The target is the protein with UniProt accession Q56419.

Target sequence: MEGRTLEEVQEEVFKRHGVLVPKKELEDLAKALEEAGLLLTEKVEARLKEEEEKLKRERPMRLAGLSYPEGEREARAFLEAFRASYPGEGEEARVLLMPHLEPSRVPEVYGAALAALEKTPPPERIYLVGVAHRPLKEKAAALPVPFQTPFGPALPDLPALQALDALLPFELFNTPLAFREEHSLELPLFFLKGRFPEARVLPLLVARRSPELGEALKVVLRDFPGLLVLAVDLSHVGPRFGDTPLTRTLAEEARRRDLGFLERLAEGEPEAALAFLGANPTRIDGVEVVASLLPLLRERKGKVLAHRLDLEAPTLSAVGAGTLVL

Starting minibinder: GDLIERLEELAEEVIRYLKEHGEEELAREIEEQIKDIIEALKSGDTESAIEILTELAETIARVLHRLGAPEDLVFKVAILIFDVARALGMSPRQIYEIAKRFARAIER

The predicted pose of the binder on its target:
Amino acid sequence: MEGRTLEEVQEEVFKRHGVLVPKKELEDLAKALEEAGLLLTEKVEARLKEEEEKLKRERPMRLAGLSYPEGEREARAFLEAFRASYPGEGEEARVLLMPHLEPSRVPEVYGAALAALEKTPPPERIYLVGVAHRPLKEKAAALPVPFQTPFGPALPDLPALQALDALLPFELFNTPLAFREEHSLELPLFFLKGRFPEARVLPLLVARRSPELGEALKVVLRDFPGLLVLAVDLSHVGPRFGDTPLTRTLAEEARRRDLGFLERLAEGEPEAALAFLGANPTRIDGVEVVASLLPLLRERKGKVLAHRLDLEAPTLSAVGAGTLVL
Amino acid sequence: GDLIERLEELAEEVIRYLKEHGEEELAREIEEQIKDIIEALKSGDTESAIEILTELAETIARVLHRLGAPEDLVFKVAILIFDVARALGMSPRQIYEIAKRFARAIER
């Protein structure tokens, strides 16, 4: 009964059904609905507290059996199939940009990431930086717990996470519930854990540009060396993203923007990559991550290994995905 | 309260593992360092407690590495160390230092 008086409800019932419901009965119903709504609110709050307590111990798989196999043997076969979908050779990565889009939609892009990992010495730890799809209390967050995978738990690098938290002007461990369903960490982690089963992980999310995060990570990476992974998608175009229906022209523009962005990153020019996007506006998932991590991307030259603009015919939309090594 | 409980949990985890691997002398030494932390806290000497914890964290990491401790035990011990460090009110610089010492000692 939001936005209506009881008299308005009474009149509408009479107009539709020819029955005049006494005002007292409508008042009783409104009170009962309000009480039911309060009880439902309390139940939801209790459920969220339970979920938050569970996330203080571990982060369970959410996409097993949906985006990747649940069993370890099947999961290893899955990795090999993805590697085979990219016929090229990888290159050693100190920084790897890879997607978090549904793997089956861009198999050769994930295959290119696996090819890069084949050339990369096993790191002590992986700084996995994804995009927060739920609000964070701060500009960035981490969850210092094991993330379950078909290959066993990916253990957090707690010393490195504590060191990072110590350098930030905000509490890093700030929004556990934001990690509950965050696929930008879970999907890349499947590939990373499958390839580097012994590496510990720093699972990080960026919600808004945080220059402080990049500066702190530059210091932490010197004392806690590891692989830096930017788990980001590229252009988002079409009605699913509040844009006009995709046309051939818009698709070609999105592809050019994605490649122009990646190529400038590959030249070690992250500020130029961001400026290029400002001159060619689009929704790019990874902008906040790149803008936060500038100190780690400057002067690192590398190579774009793969790109796909994934077309979504039913929605007249597309999402770009790429693999870049630096 | 909760700080003393965390210290006792840390002691229990480490000492049990060391005794299971024949390191009874080292287990005794670590038990004494934890008692020293507790005594420093009871006397209000937080700075001494922090110094002892910092050295203890590095010692524990070095021993766990030498003994080839399972990664899940190392993770559990690290949780307890940082819980204690936070409860002691260690500064950001002190937390960074203890993290760095622990990591260097547990790695190759």

All structures and effects described here are computed predictions, and none has been confirmed by experiment.

Problem: What do F75→Y, A78→V, Y96→F and E107→Y do to the starting binder?

Solution: They are predicted to destabilize the complex greatly, so the starting design remains the running best. Without its hydroxyl, binder residue 96 in helix 5 touches more hydrophobic residues but cannot hydrogen bond to target D223. The binder's loop residue 107 also gives up salt bridges to target R125 and R200. These polar losses may outweigh the new contacts, although no substitution can be blamed individually.

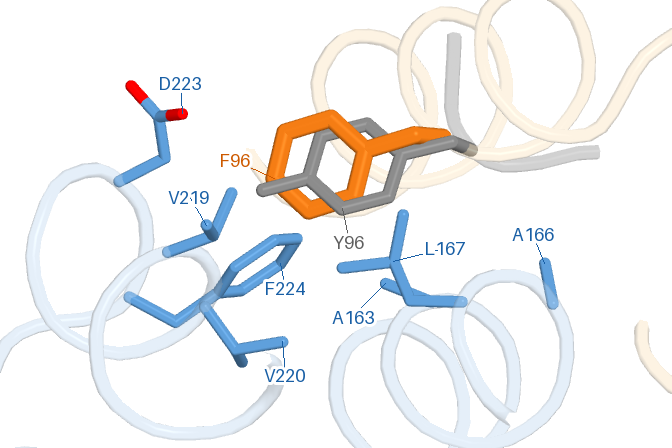
Y96→F, with the old side chain in gray, the new one in orange and target residues, including L167, V219 and D223, in blue. Dashes in these pictures mark polar contacts in a single prediction; the text follows the consensus of the predictions, so the two can differ.

Problem: How does the binder fare with D72→F, F75→Q, I79→W and R86→K, all in helix 4?

Solution: Predicted affinity rises slightly, and this mutant becomes the running best. Binder Q75 loses the old ring's contact with target P146 but hydrogen bonds to the backbone of target P156. K86 keeps arginine's links to target Q162 and D165, W79 only grazes the target, and F72 makes no lasting contact. The new hydrogen bond may contribute, but its effect is not isolated.

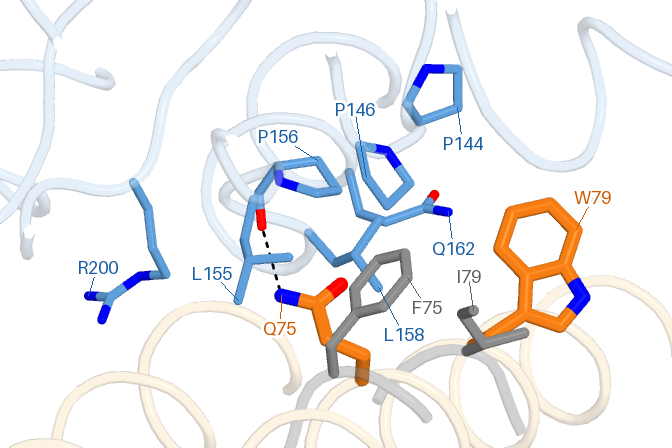
F75→Q and I79→W beside target P146, P156, L158 and Q162.

Problem: What follows from V74→M, F82→Y and K86→R in the same helix?

Solution: The set is predicted to be slightly helpful and is carried forward. Binder Y82 hydrogen bonds to target D165 and the backbone of Q162, which a phenylalanine side chain cannot do. Binder residue 86 switches its salt bridge from target D165 to E171, and W79 now reaches target F173, while M74 stays out of the interface. Any of the new contacts could underlie the gain.

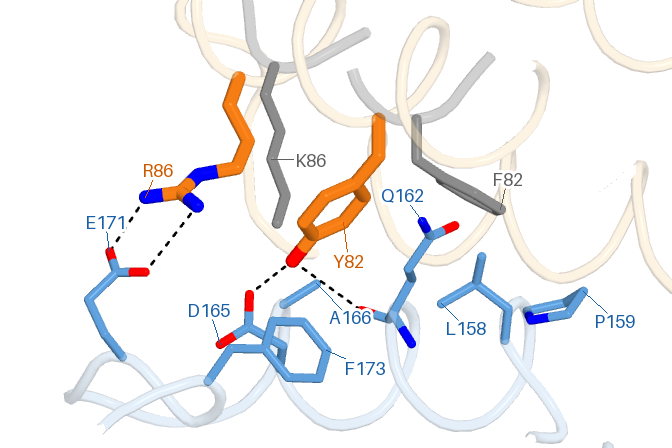
F82→Y and K86→R near target Q162, D165, E171 and F173.

Problem: What is the effect of Q75→G, Y82→F and F102→Y?

Solution: Predicted affinity falls sharply, and the running best stands. Binder F82 loses tyrosine's hydrogen bonds to target Q162 and D165, and G75 scarcely reaches target L158. Y102 rests on target P159 just as phenylalanine does. The missing hydroxyl at 82 is a plausible cause, though the flexible glycine may also weaken helix 4.

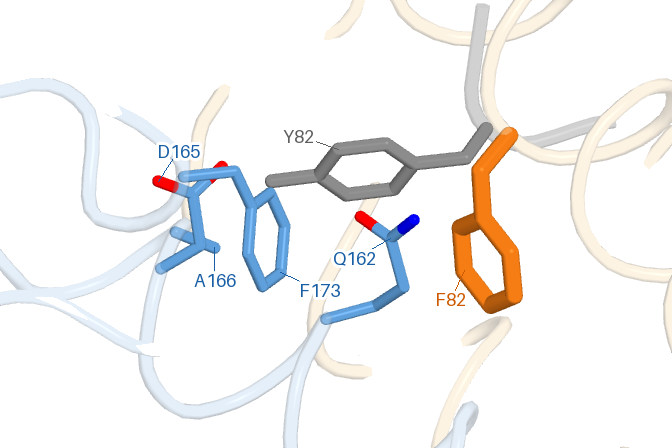
Y82→F with target Q162, D165, A166 and F173.

Problem: How does a mutant carrying Q75→M, W79→M, R86→N, P92→M and I95→L compare?

Solution: It is predicted to destabilize the complex severely and is dropped. In the running best, binder W79 lies against target P144, L158 and F173, and binder R86 pairs with target E171. The mutant cannot be placed reliably on the target, so its contacts cannot show which substitution matters.

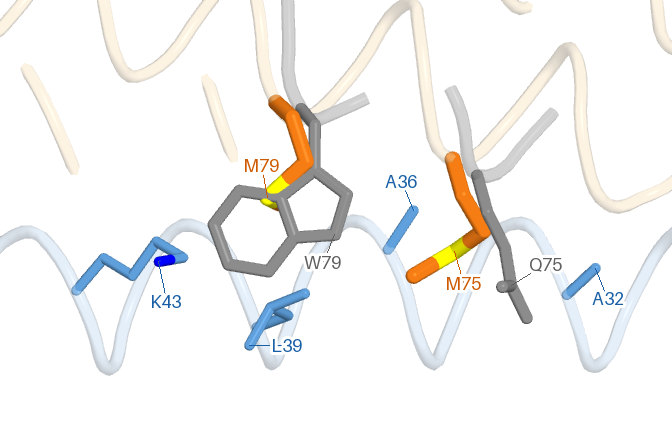
W79→M and Q75→M, with the old binder overlaid on the new pose, near target A32, A36, L39 and K43.

Problem: What happens with L53→F, F72→E, V84→I, A87→R and A99→T?

Solution: Predicted affinity increases slightly, making this the running best. Of these binder positions, only 99 in helix 5 steadily touches the target, where threonine keeps contact with Q162 and A163 but loses P159. Elsewhere, binder Y82 adds a hydrogen bond to the backbone of target A166. The substituted residues' own contacts do not explain the gain.

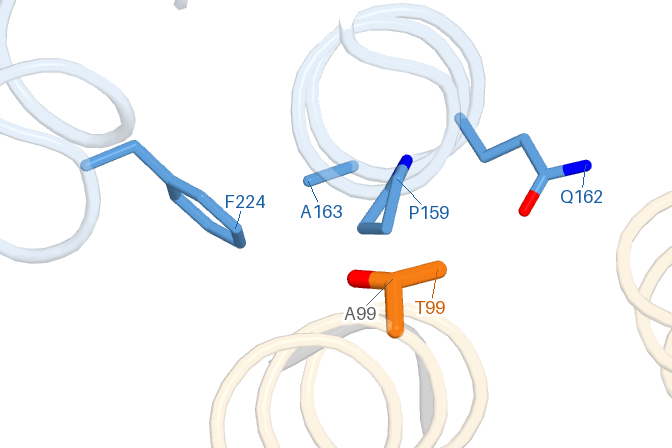
A99→T among target P159, Q162, A163 and F224.

Problem: What do the neighboring substitutions Q75→M and K76→R do?

Solution: They are predicted to be harmless but bring no gain, and neither is kept. Binder M75 touches target P156 as well as L158, as suits a nonpolar side chain, while R76 finds no steady partner. Binder E71 loses its salt bridge to target R200, which may offset the added packing.

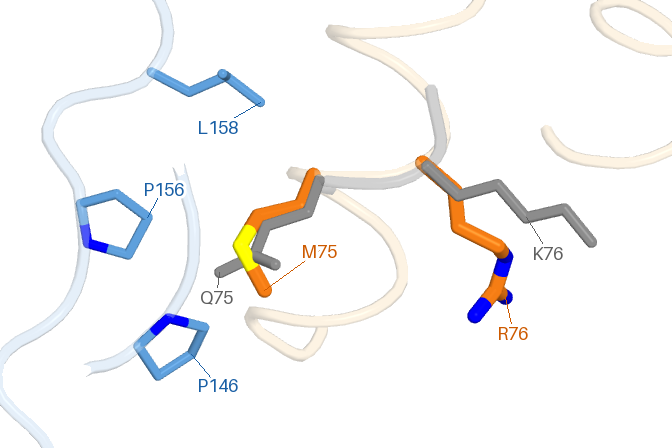
Q75→M and K76→R with target P146, P156 and L158.

Problem: How does the complex respond to E72→D, E97→D and T99→A in the binder?

Solution: Predicted affinity is essentially unchanged, and the running best stays. Neither acidic residue steadily engages the target before or after shortening. Binder A99 trades contact with target Q162 for P159 while keeping A163, apparently an even exchange.

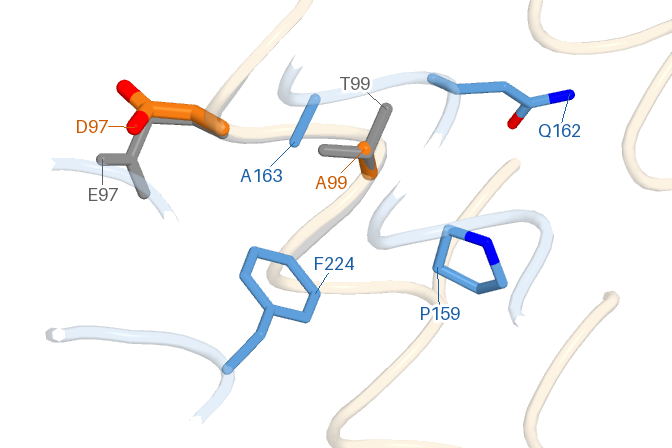
T99→A and E97→D with target P159, Q162, A163 and F224.

Problem: What does T99→S do on its own?

Solution: The substitution is predicted to be neutral and is not adopted here. Like alanine, binder S99 sits against target P159 and A163. Since alanine, serine and threonine fare alike, this position seems to accept a small side chain with or without a hydroxyl.

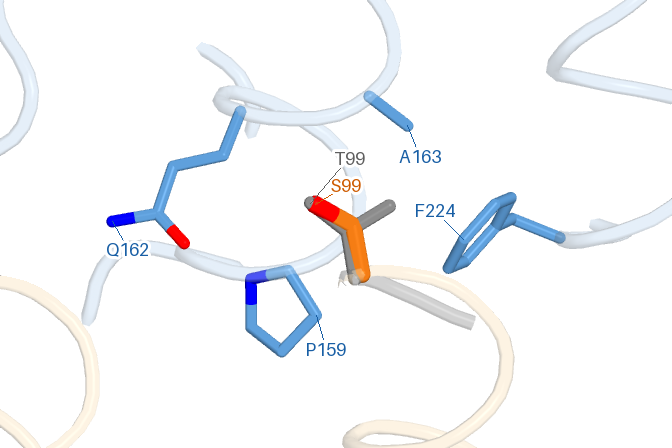
T99→S beside target P159, Q162, A163 and F224.

Problem: What comes of I98→L in helix 5 together with E107→S in the loop beyond it?

Solution: Predicted affinity holds about level, so the running best is retained. Binder residue 98 has no regular target contact in either form. Serine at 107 removes a negative charge close to target E124, which should ease repulsion, but binder A103 also loses contact with target F224. These effects may be small or may cancel.

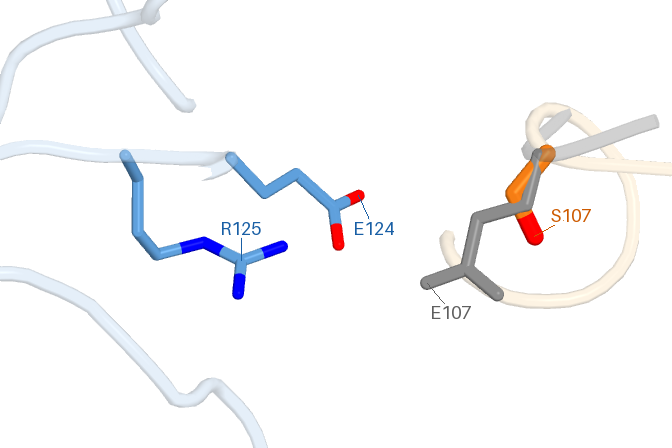
E107→S near target E124 and R125.

Problem: What is the result of the single substitution Y82→T?

Solution: It is predicted to be very harmful and is rejected. Binder Y82 lies against target Q162 and D165, hydrogen bonding to D165 and to the backbones of Q162 and A166. With threonine, no dependable binding arrangement emerges. Threonine also has a hydroxyl, but it probably lacks the reach and packing surface that the aromatic ring provides.

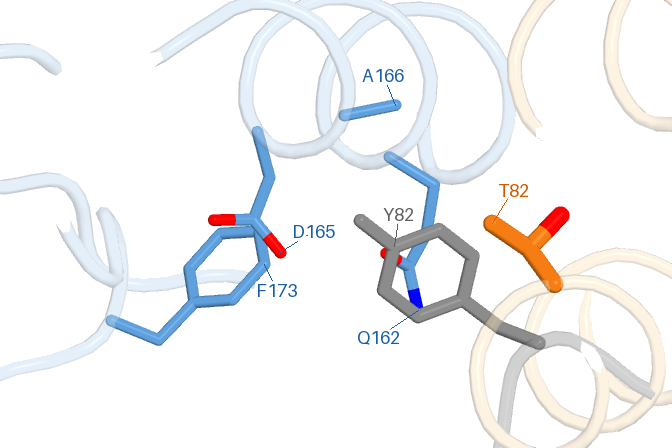
Y82→T with target Q162, D165, A166 and F173.

Problem: How do A78→S, T99→S and E107→S perform together?

Solution: They are predicted to stabilize the complex slightly, and all are kept. Binder S78 in helix 4 preserves alanine's contact with target L158 and its backbone hydrogen bond to target Q162, and adds a side-chain bond to Q162. The other two substitutions appear in earlier neutral mutants, which points toward the new hydroxyl at 78, although A78→S is not tested alone.

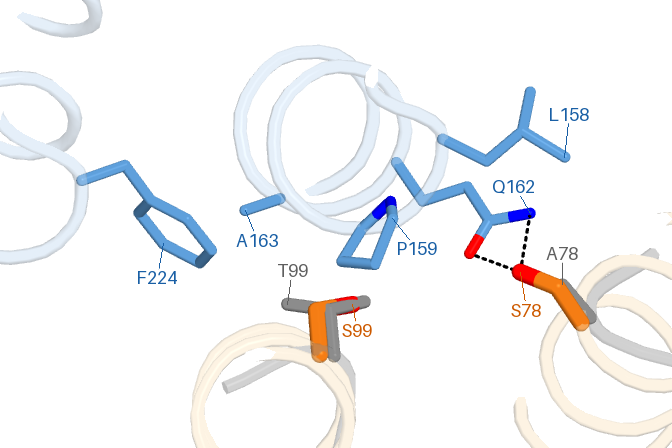
T99→S and A78→S near target L158, P159, Q162 and A163.

Problem: What does W79→N do in helix 4?

Solution: Predicted affinity hardly moves, and tryptophan stays. Binder N79 gives up the ring's packing against target P144, L158 and F173 but hydrogen bonds to target Q162. The polar contact may compensate for the lost hydrophobic surface.

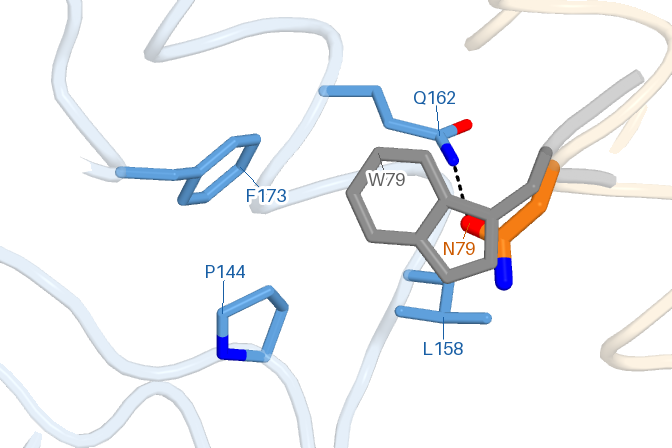
W79→N with target P144, L158, Q162 and F173.

Problem: How does the binder fare with E71→N, W79→I and Y96→I?

Solution: Predicted affinity decreases, and the mutant is set aside. Binder N71 loses the salt bridge to target R200, and I79 only brushes target L158 and Q162. I96 still touches target A163 and L167 but loses V219, V220, D223 and F224, along with tyrosine's hydrogen bonds. Since other mutants tolerate losing the tryptophan or that salt bridge, position 96 is the likeliest cause, though this remains an inference.

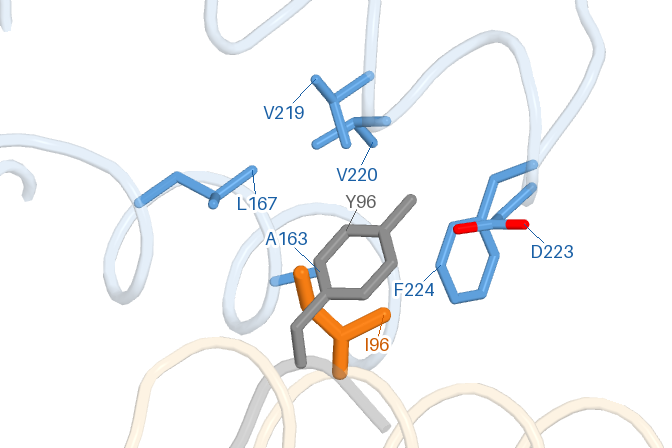
Y96→I beside target A163, L167, V219, V220, D223 and F224.

The best design overall is the mutant that adds A78→S, T99→S and E107→S. Its accumulated small gains put its predicted affinity far above that of the start, from which it differs by L53→F, D72→E, V74→M, F75→Q, A78→S, I79→W, F82→Y, V84→I, A87→R, A99→S and E107→S.

Final sequence: GDLIERLEELAEEVIRYLKEHGEEELAREIEEQIKDIIEALKSGDTESAIEIFTELAETIARVLHRLGAPEELMQKVSWLIYDIARRLGMSPRQIYEISKRFARAISR

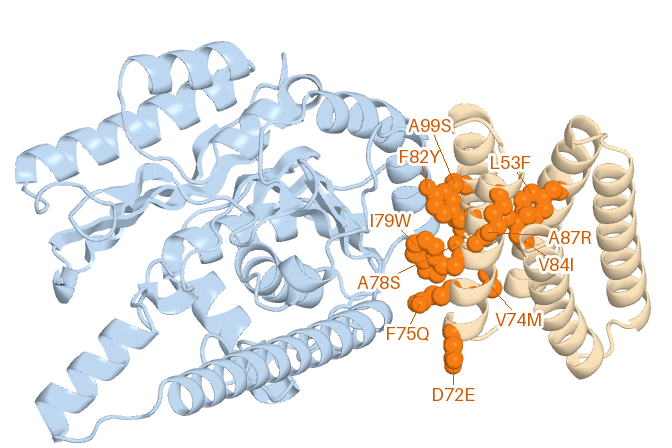
The whole final complex, with the target in pale blue, the binder in pale orange and side chains that differ from the start as orange spheres.

The predictions favor a binder whose helices 4 and 5 cover the target from L158 to L167, with a tyrosine on each. Binder Y82 supplies hydrogen bonds around target Q162, D165 and A166. Binder Y96 spans the hydrophobic patch of target L167, V219, V220 and F224 while bonding to D223. Both sites appear to want an aromatic ring tipped with a hydroxyl.

Around these, the favored binder has small residues at 78 and 99, with serine at 78 bonding to target Q162. Glutamine or methionine at 75 covers target L158, and position 79 accepts either tryptophan for packing or asparagine for hydrogen bonding. Binder F102 and A103 offer nonpolar surface to target P159, while binder E71, R86 and K100 pair with target R200, E171 and D223, respectively.

The predictions argue most directly against replacing Y82 with a short residue such as threonine. Phenylalanine at 82 or 96, isoleucine at 96 and glycine at 75 also look best avoided, although that evidence comes from mutants with several substitutions.